Q: What is the target?

A: A response regulatory domain-containing protein from Pseudomonas, possibly just one domain of it.

Q: Its sequence is: MKPRSLDIQRQILVLEDDPRQRELLTEILTEQGLNVVAVASSDDALAHMDTRGSDTKLVIADVNVPGMLDGLAFAQLAAASWPTVPFIIISGYIDQDLAILPRRAAFLPKPWGVDDLCQLVENLLPRR

The starting 64-residue minibinder is: PLSQSEAKEVFKTFINILEKAGFDEEEIEEAFEESKEEAKEDIENREEIRRFFKQFFENLLRAQ

A model of the two together, with the target as the first chain:
Amino acid sequence: MKPRSLDIQRQILVLEDDPRQRELLTEILTEQGLNVVAVASSDDALAHMDTRGSDTKLVIADVNVPGMLDGLAFAQLAAASWPTVPFIIISGYIDQDLAILPRRAAFLPKPWGVDDLCQLVENLLPRR
Amino acid sequence: PLSQSEAKEVFKTFINILEKAGFDEEEIEEAFEESKEEAKEDIENREEIRRFFKQFFENLLRAQ
Repeated sequence: MKPRSLDIQRQILVLEDDPRQRELLTEILTEQGLNVVAVASSDDALAHMDTRGSDTKLVIADVNVPGMLDGLAFAQLAAASWPTVPFIIISGYIDQDLAILPRRAAFLPKPWGVDDLCQLVENLLPRR
Repeated sequence: PLSQSEAKEVFKTFINILEKAGFDEEEIEEAFEESKEEAKEDIENREEIRRFFKQFFENLLRAQ
């Protein structure tokens, strides 16, 4: 029904260390016609942004991930370097240190529903 | 898990991205040296490396 992505290069970076959640996110987003790159650590997410950040149209990052940065710190750094890229931050609790969010960020609290995820993606991903 | 060579590659990537964000080499070096002095510990395992880089990034952001 909805056409495949208007830009087959519309790449979404997913940072999620739980393989079941990572696969679920990938399936949902691919079904929406998006190109998903999924990584399990902030270190791999940094490497991805370093080489493909200009192709990345949205980042979805879980806060609690392995690597040198947690997912929020990763998002803050990446947003400083790619200020037009929106972020969805997935968090299990609202009590983490959220004092500094990327300017174009939204929170998706766990447990998240497919409808809520898809709504945030639609709101943040440029359609025009 | 981070090996020592993986940590070096991540650090290099981190620095590249910081420079893209507009931090100059002097700002980066100053934050790095401050974080080394604050660490006080030998950085030998993955948890210590993770803590060090998190503190380094936080110091850099606060210097802005």

Where is the site?

A: It spans two helical stretches of the target, D43 to D50 and A73 to S81, plus loop residues V65 to D70 and W82. All structures and binding outcomes here are computed, not measured.

Q: Characterise the outcome of the first trial, binder mutations K20W and K54E.

A: Impaired predicted binding, so the start remains the baseline. Neither design docks reliably, so contacts offer no explanation.

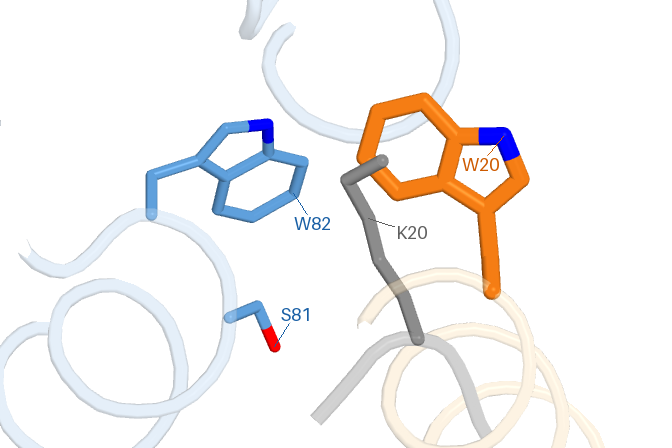
K20W near target S81 and W82, with the old side chain gray, the new one orange and target residues blue. Throughout, dashed lines are the polar contacts of just the one model drawn; the text follows the consensus of the predictions, so the two can differ.

Q: Is binding enhanced by V10Y with F57M?

A: No, it is predicted to be diminished. These changes in helices 1 and 3 leave the placement uncertain.

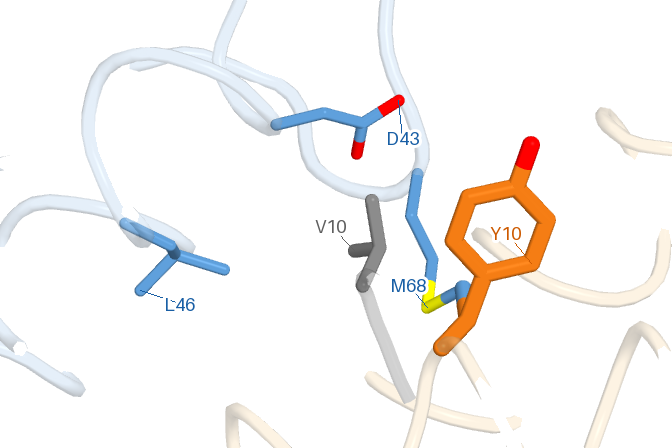
V10Y with target D43, L46 and M68.

Q: A7Q, A21V and F53I: gain, loss or wash?

A: A predicted loss. Both alanines grow and an aromatic ring goes, but no single mutation can be blamed.

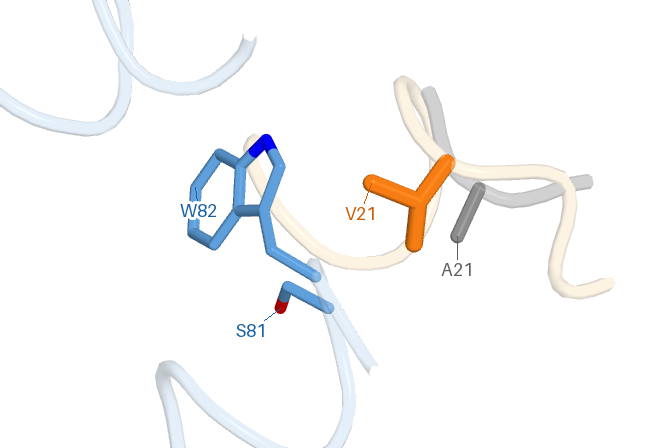
A21V with target S81 and W82, the old binder overlaid on the new pose.

Q: If built, would I17L with A21R beat the baseline?

A: Probably not; it is predicted to fall short. Both lie in helix 1, with no dependable contacts to interpret.

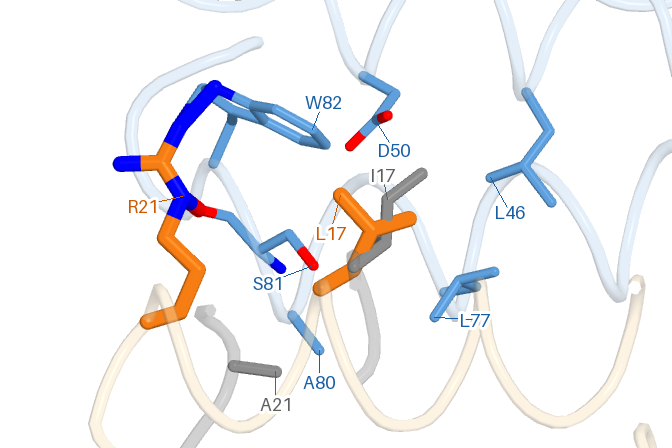
I17L and A21R with target L46, D50, L77 and A80 to W82.

Q: Characterise the outcome of A7S.

A: Essentially unchanged predicted binding. Adding a hydroxyl to helix 1 does not settle the docking, and A7 stays.

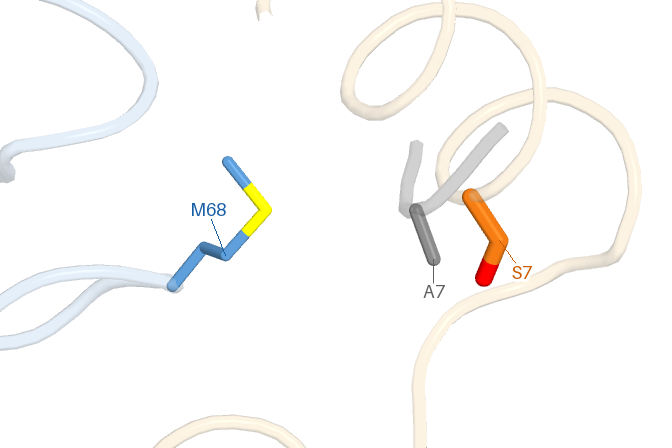
A7S with target M68.

Q: Is binding enhanced by K20L with L61I?

A: No, it is essentially unaltered in the prediction. Swapping a charge for a hydrophobic group and rebranching a leucine leaves the pose unresolved.

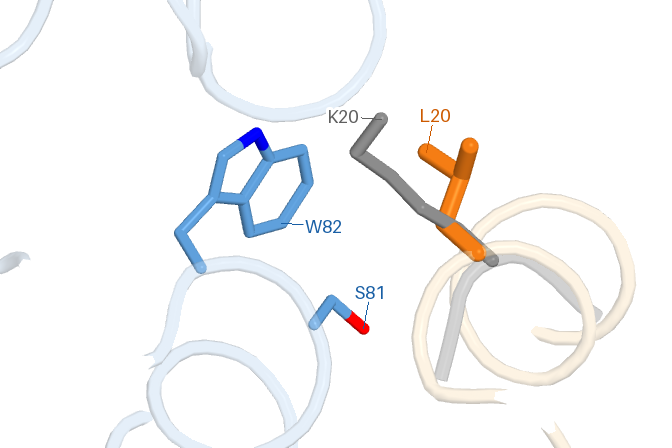
K20L with target S81 and W82.

Q: Quick check on L2M: gain, loss or wash?

A: A predicted wash. The methionine, in the binder's opening loop, only grazes target D43 and is not kept.

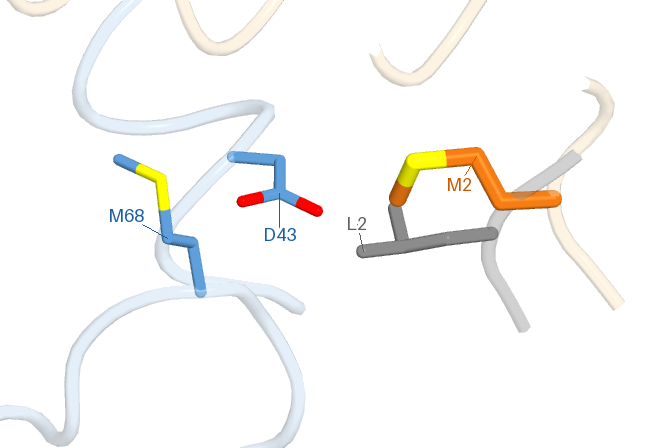
L2M with target D43 and M68.

Q: Would a variant with A21F, R50A and F57Y beat the baseline?

A: Probably not; it is expected to bind less well. Its placement is too uncertain to say why.

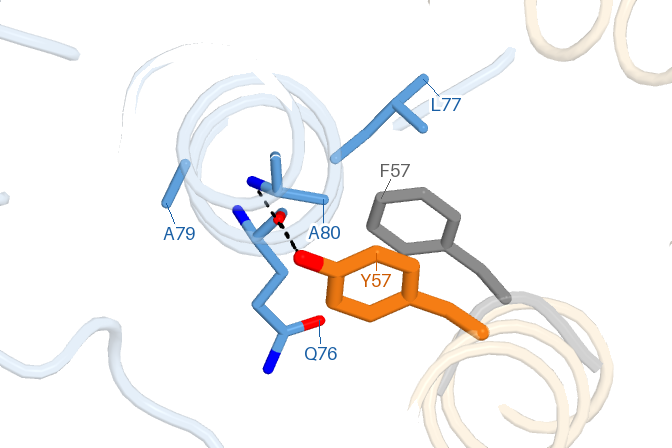
F57Y with target Q76, L77, A79 and A80, the old binder overlaid on the new pose.

Q: Characterise the outcome of V10Y, N16F and F53L.

A: Impaired predicted binding, again without a trustworthy pose. Both V10Y variants have fallen short, but neither isolates that mutation.

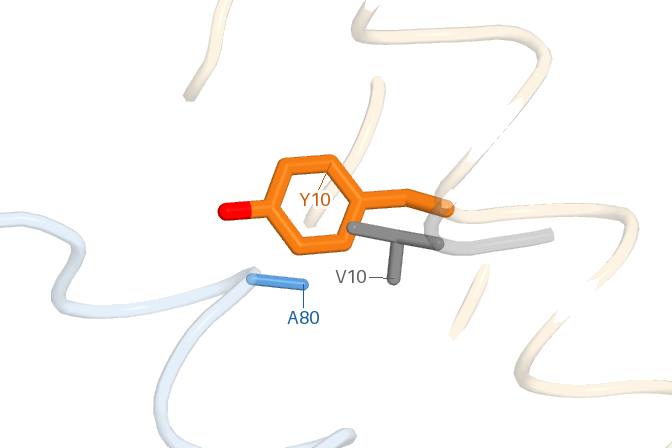
V10Y with target A80, the old binder overlaid on the new pose.

Q: Is binding enhanced by E6H with K20R?

A: Yes, in the prediction, and this becomes the baseline. Helix 1 now has defined contacts at both ends: H6 hydrogen-bonds to target D43, and R20 rests against target S81 and W82. Removing a negative charge near an aspartate may help, as may arginine's broad, flat tip, but their shares cannot be separated.

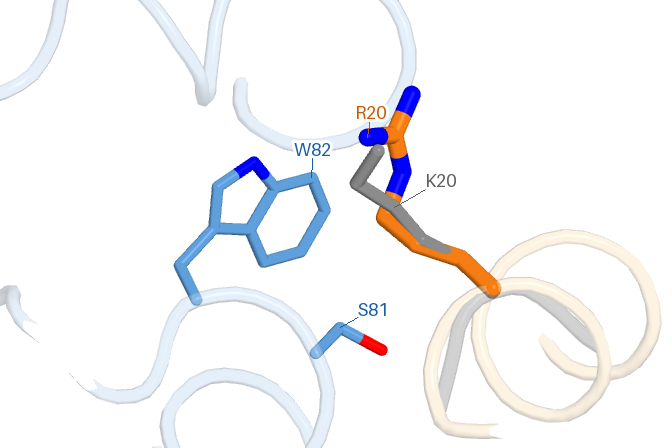
K20R with target S81 and W82.

Q: I17F with F57L: gain, loss or wash?

A: A predicted gain, and both carry forward. Binder I17 met target L46, D50, L77 and W82. F17 trades W82 for M49, A78 and S81, keeping a backbone hydrogen bond to S81. In helix 3, L57 retains target L77 and exchanges Q76 for A73.

Elsewhere, binder R20 gains a hydrogen bond to the S81 backbone, K54 forms a salt bridge with target D97, and A21 loses S81. The ring may fill the space between the target's helices better, though either mutation could be responsible.

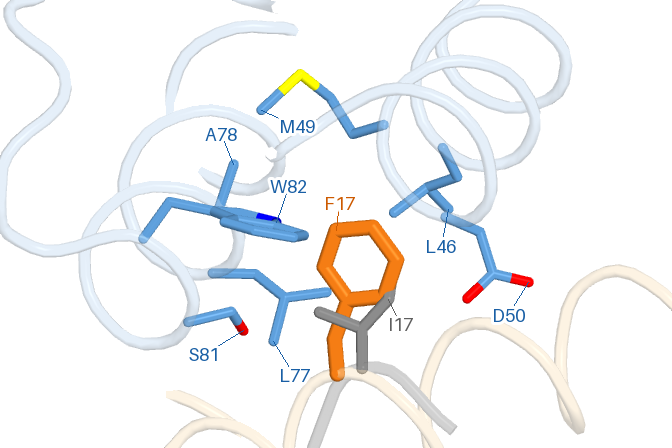
I17F with target L46, M49, D50, L77, A78, S81 and W82.

Q: If built, would F14L beat the baseline?

A: Probably not; it is predicted to fall short. From helix 1, F14 sits firmly against target L69 and L77, which leucine only brushes. Binder L57 picks up L69, apparently without making up for the lost ring.

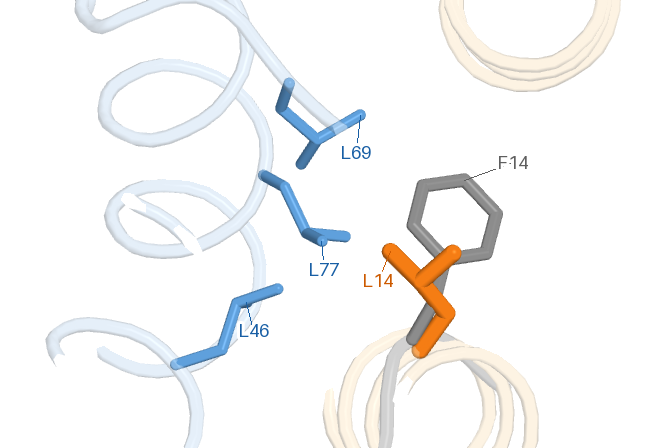
F14L with target L46, L69 and L77.

Q: Characterise the outcome of T13I.

A: Improved predicted binding, giving a new baseline. Isoleucine keeps threonine's contacts with target L46 and D50 and adds A47, while binder F14 gains target M68. A larger, nonpolar side chain likely suits the L46 and A47 surface better than a hydroxyl does.

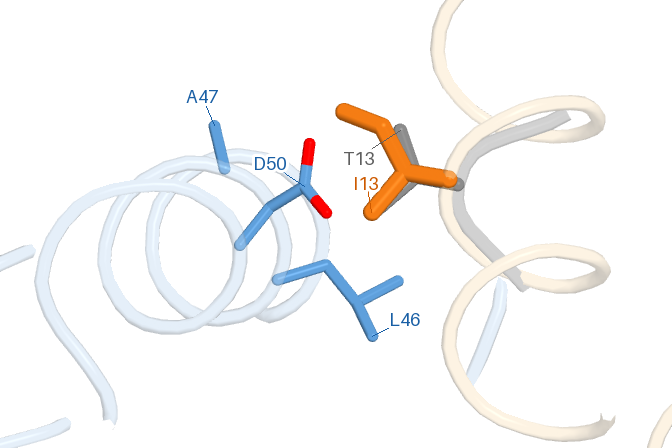
T13I with target L46, A47 and D50.

Q: Is binding enhanced by P1S, A7V and V10L together?

A: Yes, the prediction improves, and all three are kept. Binder positions 1 and 7 make no lasting target contact before or after, and L10 meets target D43 and M68 just as valine did. The contacts do not explain the gain.

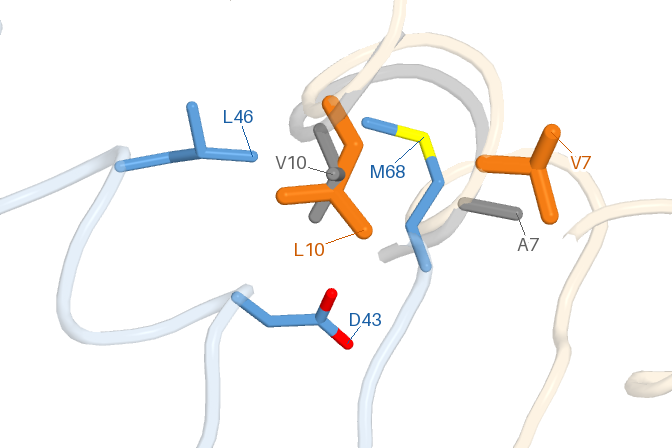
V10L and A7V with target D43, L46 and M68.

Q: R50K: gain, loss or wash?

A: A predicted loss. From helix 3, R50 hydrogen-bonds to the backbone of target V65, G67 and L69. Lysine still lies against M68 and D70 but loses those bonds. Since the charge is unchanged, the loop probably needs arginine's reach and spread of hydrogen-bond donors.

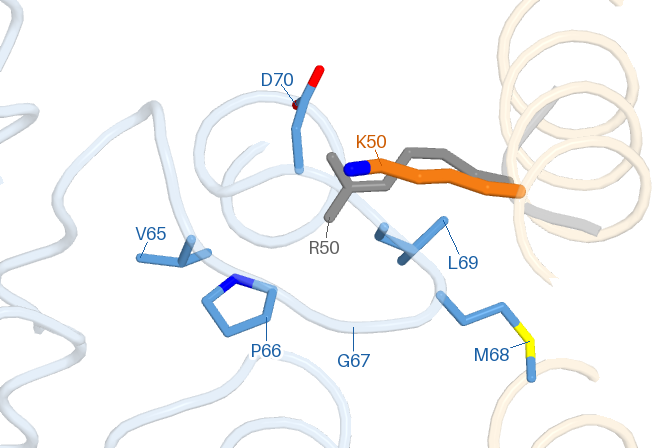
R50K with the target loop from V65 to D70.

Q: Would a K54Q variant beat the baseline?

A: Most likely yes, by the prediction, and it is adopted. In this baseline, K54 of helix 3 only skims target D70, without the earlier salt bridge. Glutamine nestles against L69 and A73 and hydrogen-bonds to the D70 backbone. Its shorter, neutral amide seems a better match for the loop's edge.

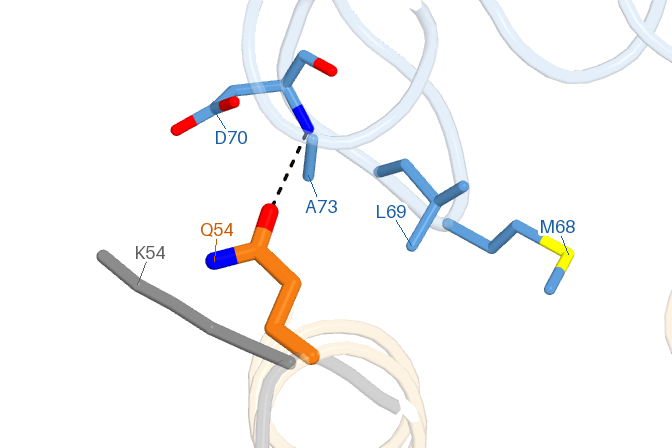
K54Q with target M68, L69, D70 and A73.

Q: Characterise the outcome of L60M.

A: Predicted binding is about the same, so L60 stays. Neither side chain at this helix 3 position keeps contact with the target, which plausibly explains the indifference.

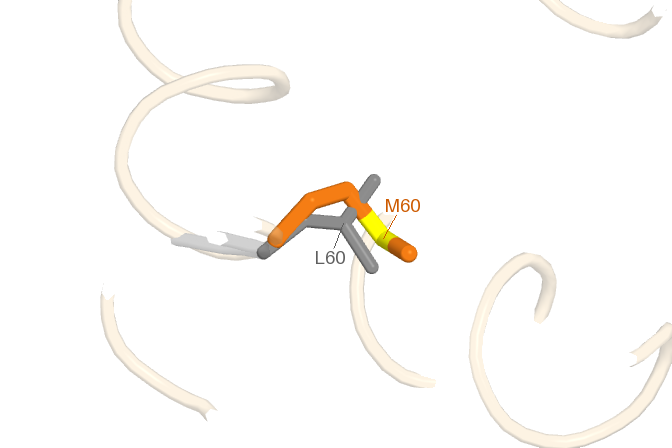
L60M, with no target residue close enough to draw.

Q: Is binding enhanced by K36A, R50K and F56M?

A: No, it is predicted to be greatly diminished. Position 50 again loses its hydrogen bonds to the target loop, and now D70 too, retaining only M68. Binder F14 loses M68, while I49 gains it and L61 reaches target Q76.

Positions 36 and 56, in helices 2 and 3, have no persistent target contact either way. The drop exceeds that of R50K in the earlier baseline, so they might matter through the binder's fold, but that is untested.

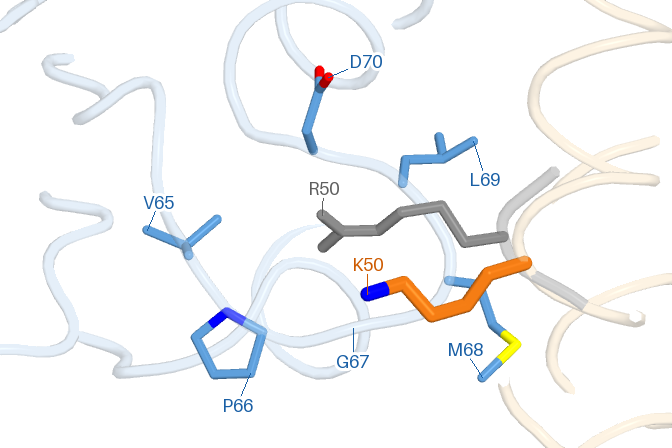
R50K with target V65, P66, G67, M68, L69 and D70.

Q: Which design is best overall?

A: The baseline reached with K54Q, carrying P1S, E6H, A7V, V10L, T13I, I17F, K20R, K54Q and F57L. Its predicted binding is far better than the start's, and its interface is modelled with confidence.

Its sequence is: SLSQSHVKELFKIFINFLERAGFDEEEIEEAFEESKEEAKEDIENREEIRRFFQQFLENLLRAQ

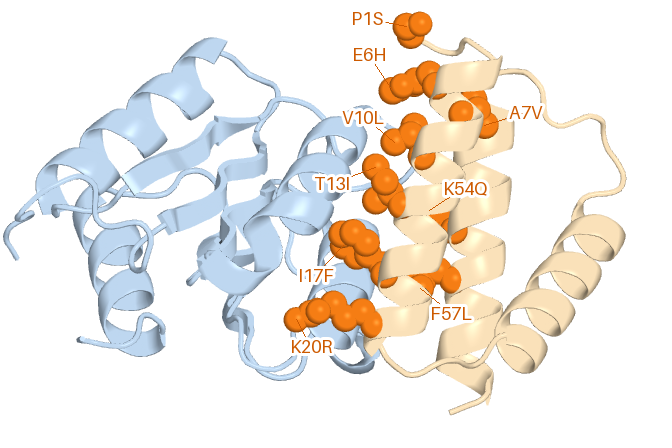
The final complex, with the target pale blue, the binder pale orange and side chains that differ from the start as orange spheres.

Q: What does this target want from a binder?

A: The predictions favor a hydrophobic centre. Binder I13 covers target L46 and A47, aromatic F14 meets M68, L69 and L77, and F17 spans both target helices. Around them, binder L10 and F53 contact M68, L18 and L57 contact L77, and A21 touches A80.

At the rim, they favor hydrogen-bonding side chains: R50 and Q54 for the target's loop backbone, H6 for D43, N16 for D50 and R20 for the S81 backbone. Support is clearest for I13, F14, R50 and Q54, each tested by a single mutation. The rest are inferred from combined changes or contacts alone.

The predictions argue against shrinking F14 to leucine, leaving threonine at 13, or using lysine at 50 or 54. Beside this loop, hydrogen bonds to the backbone appear to matter more than positive charge alone.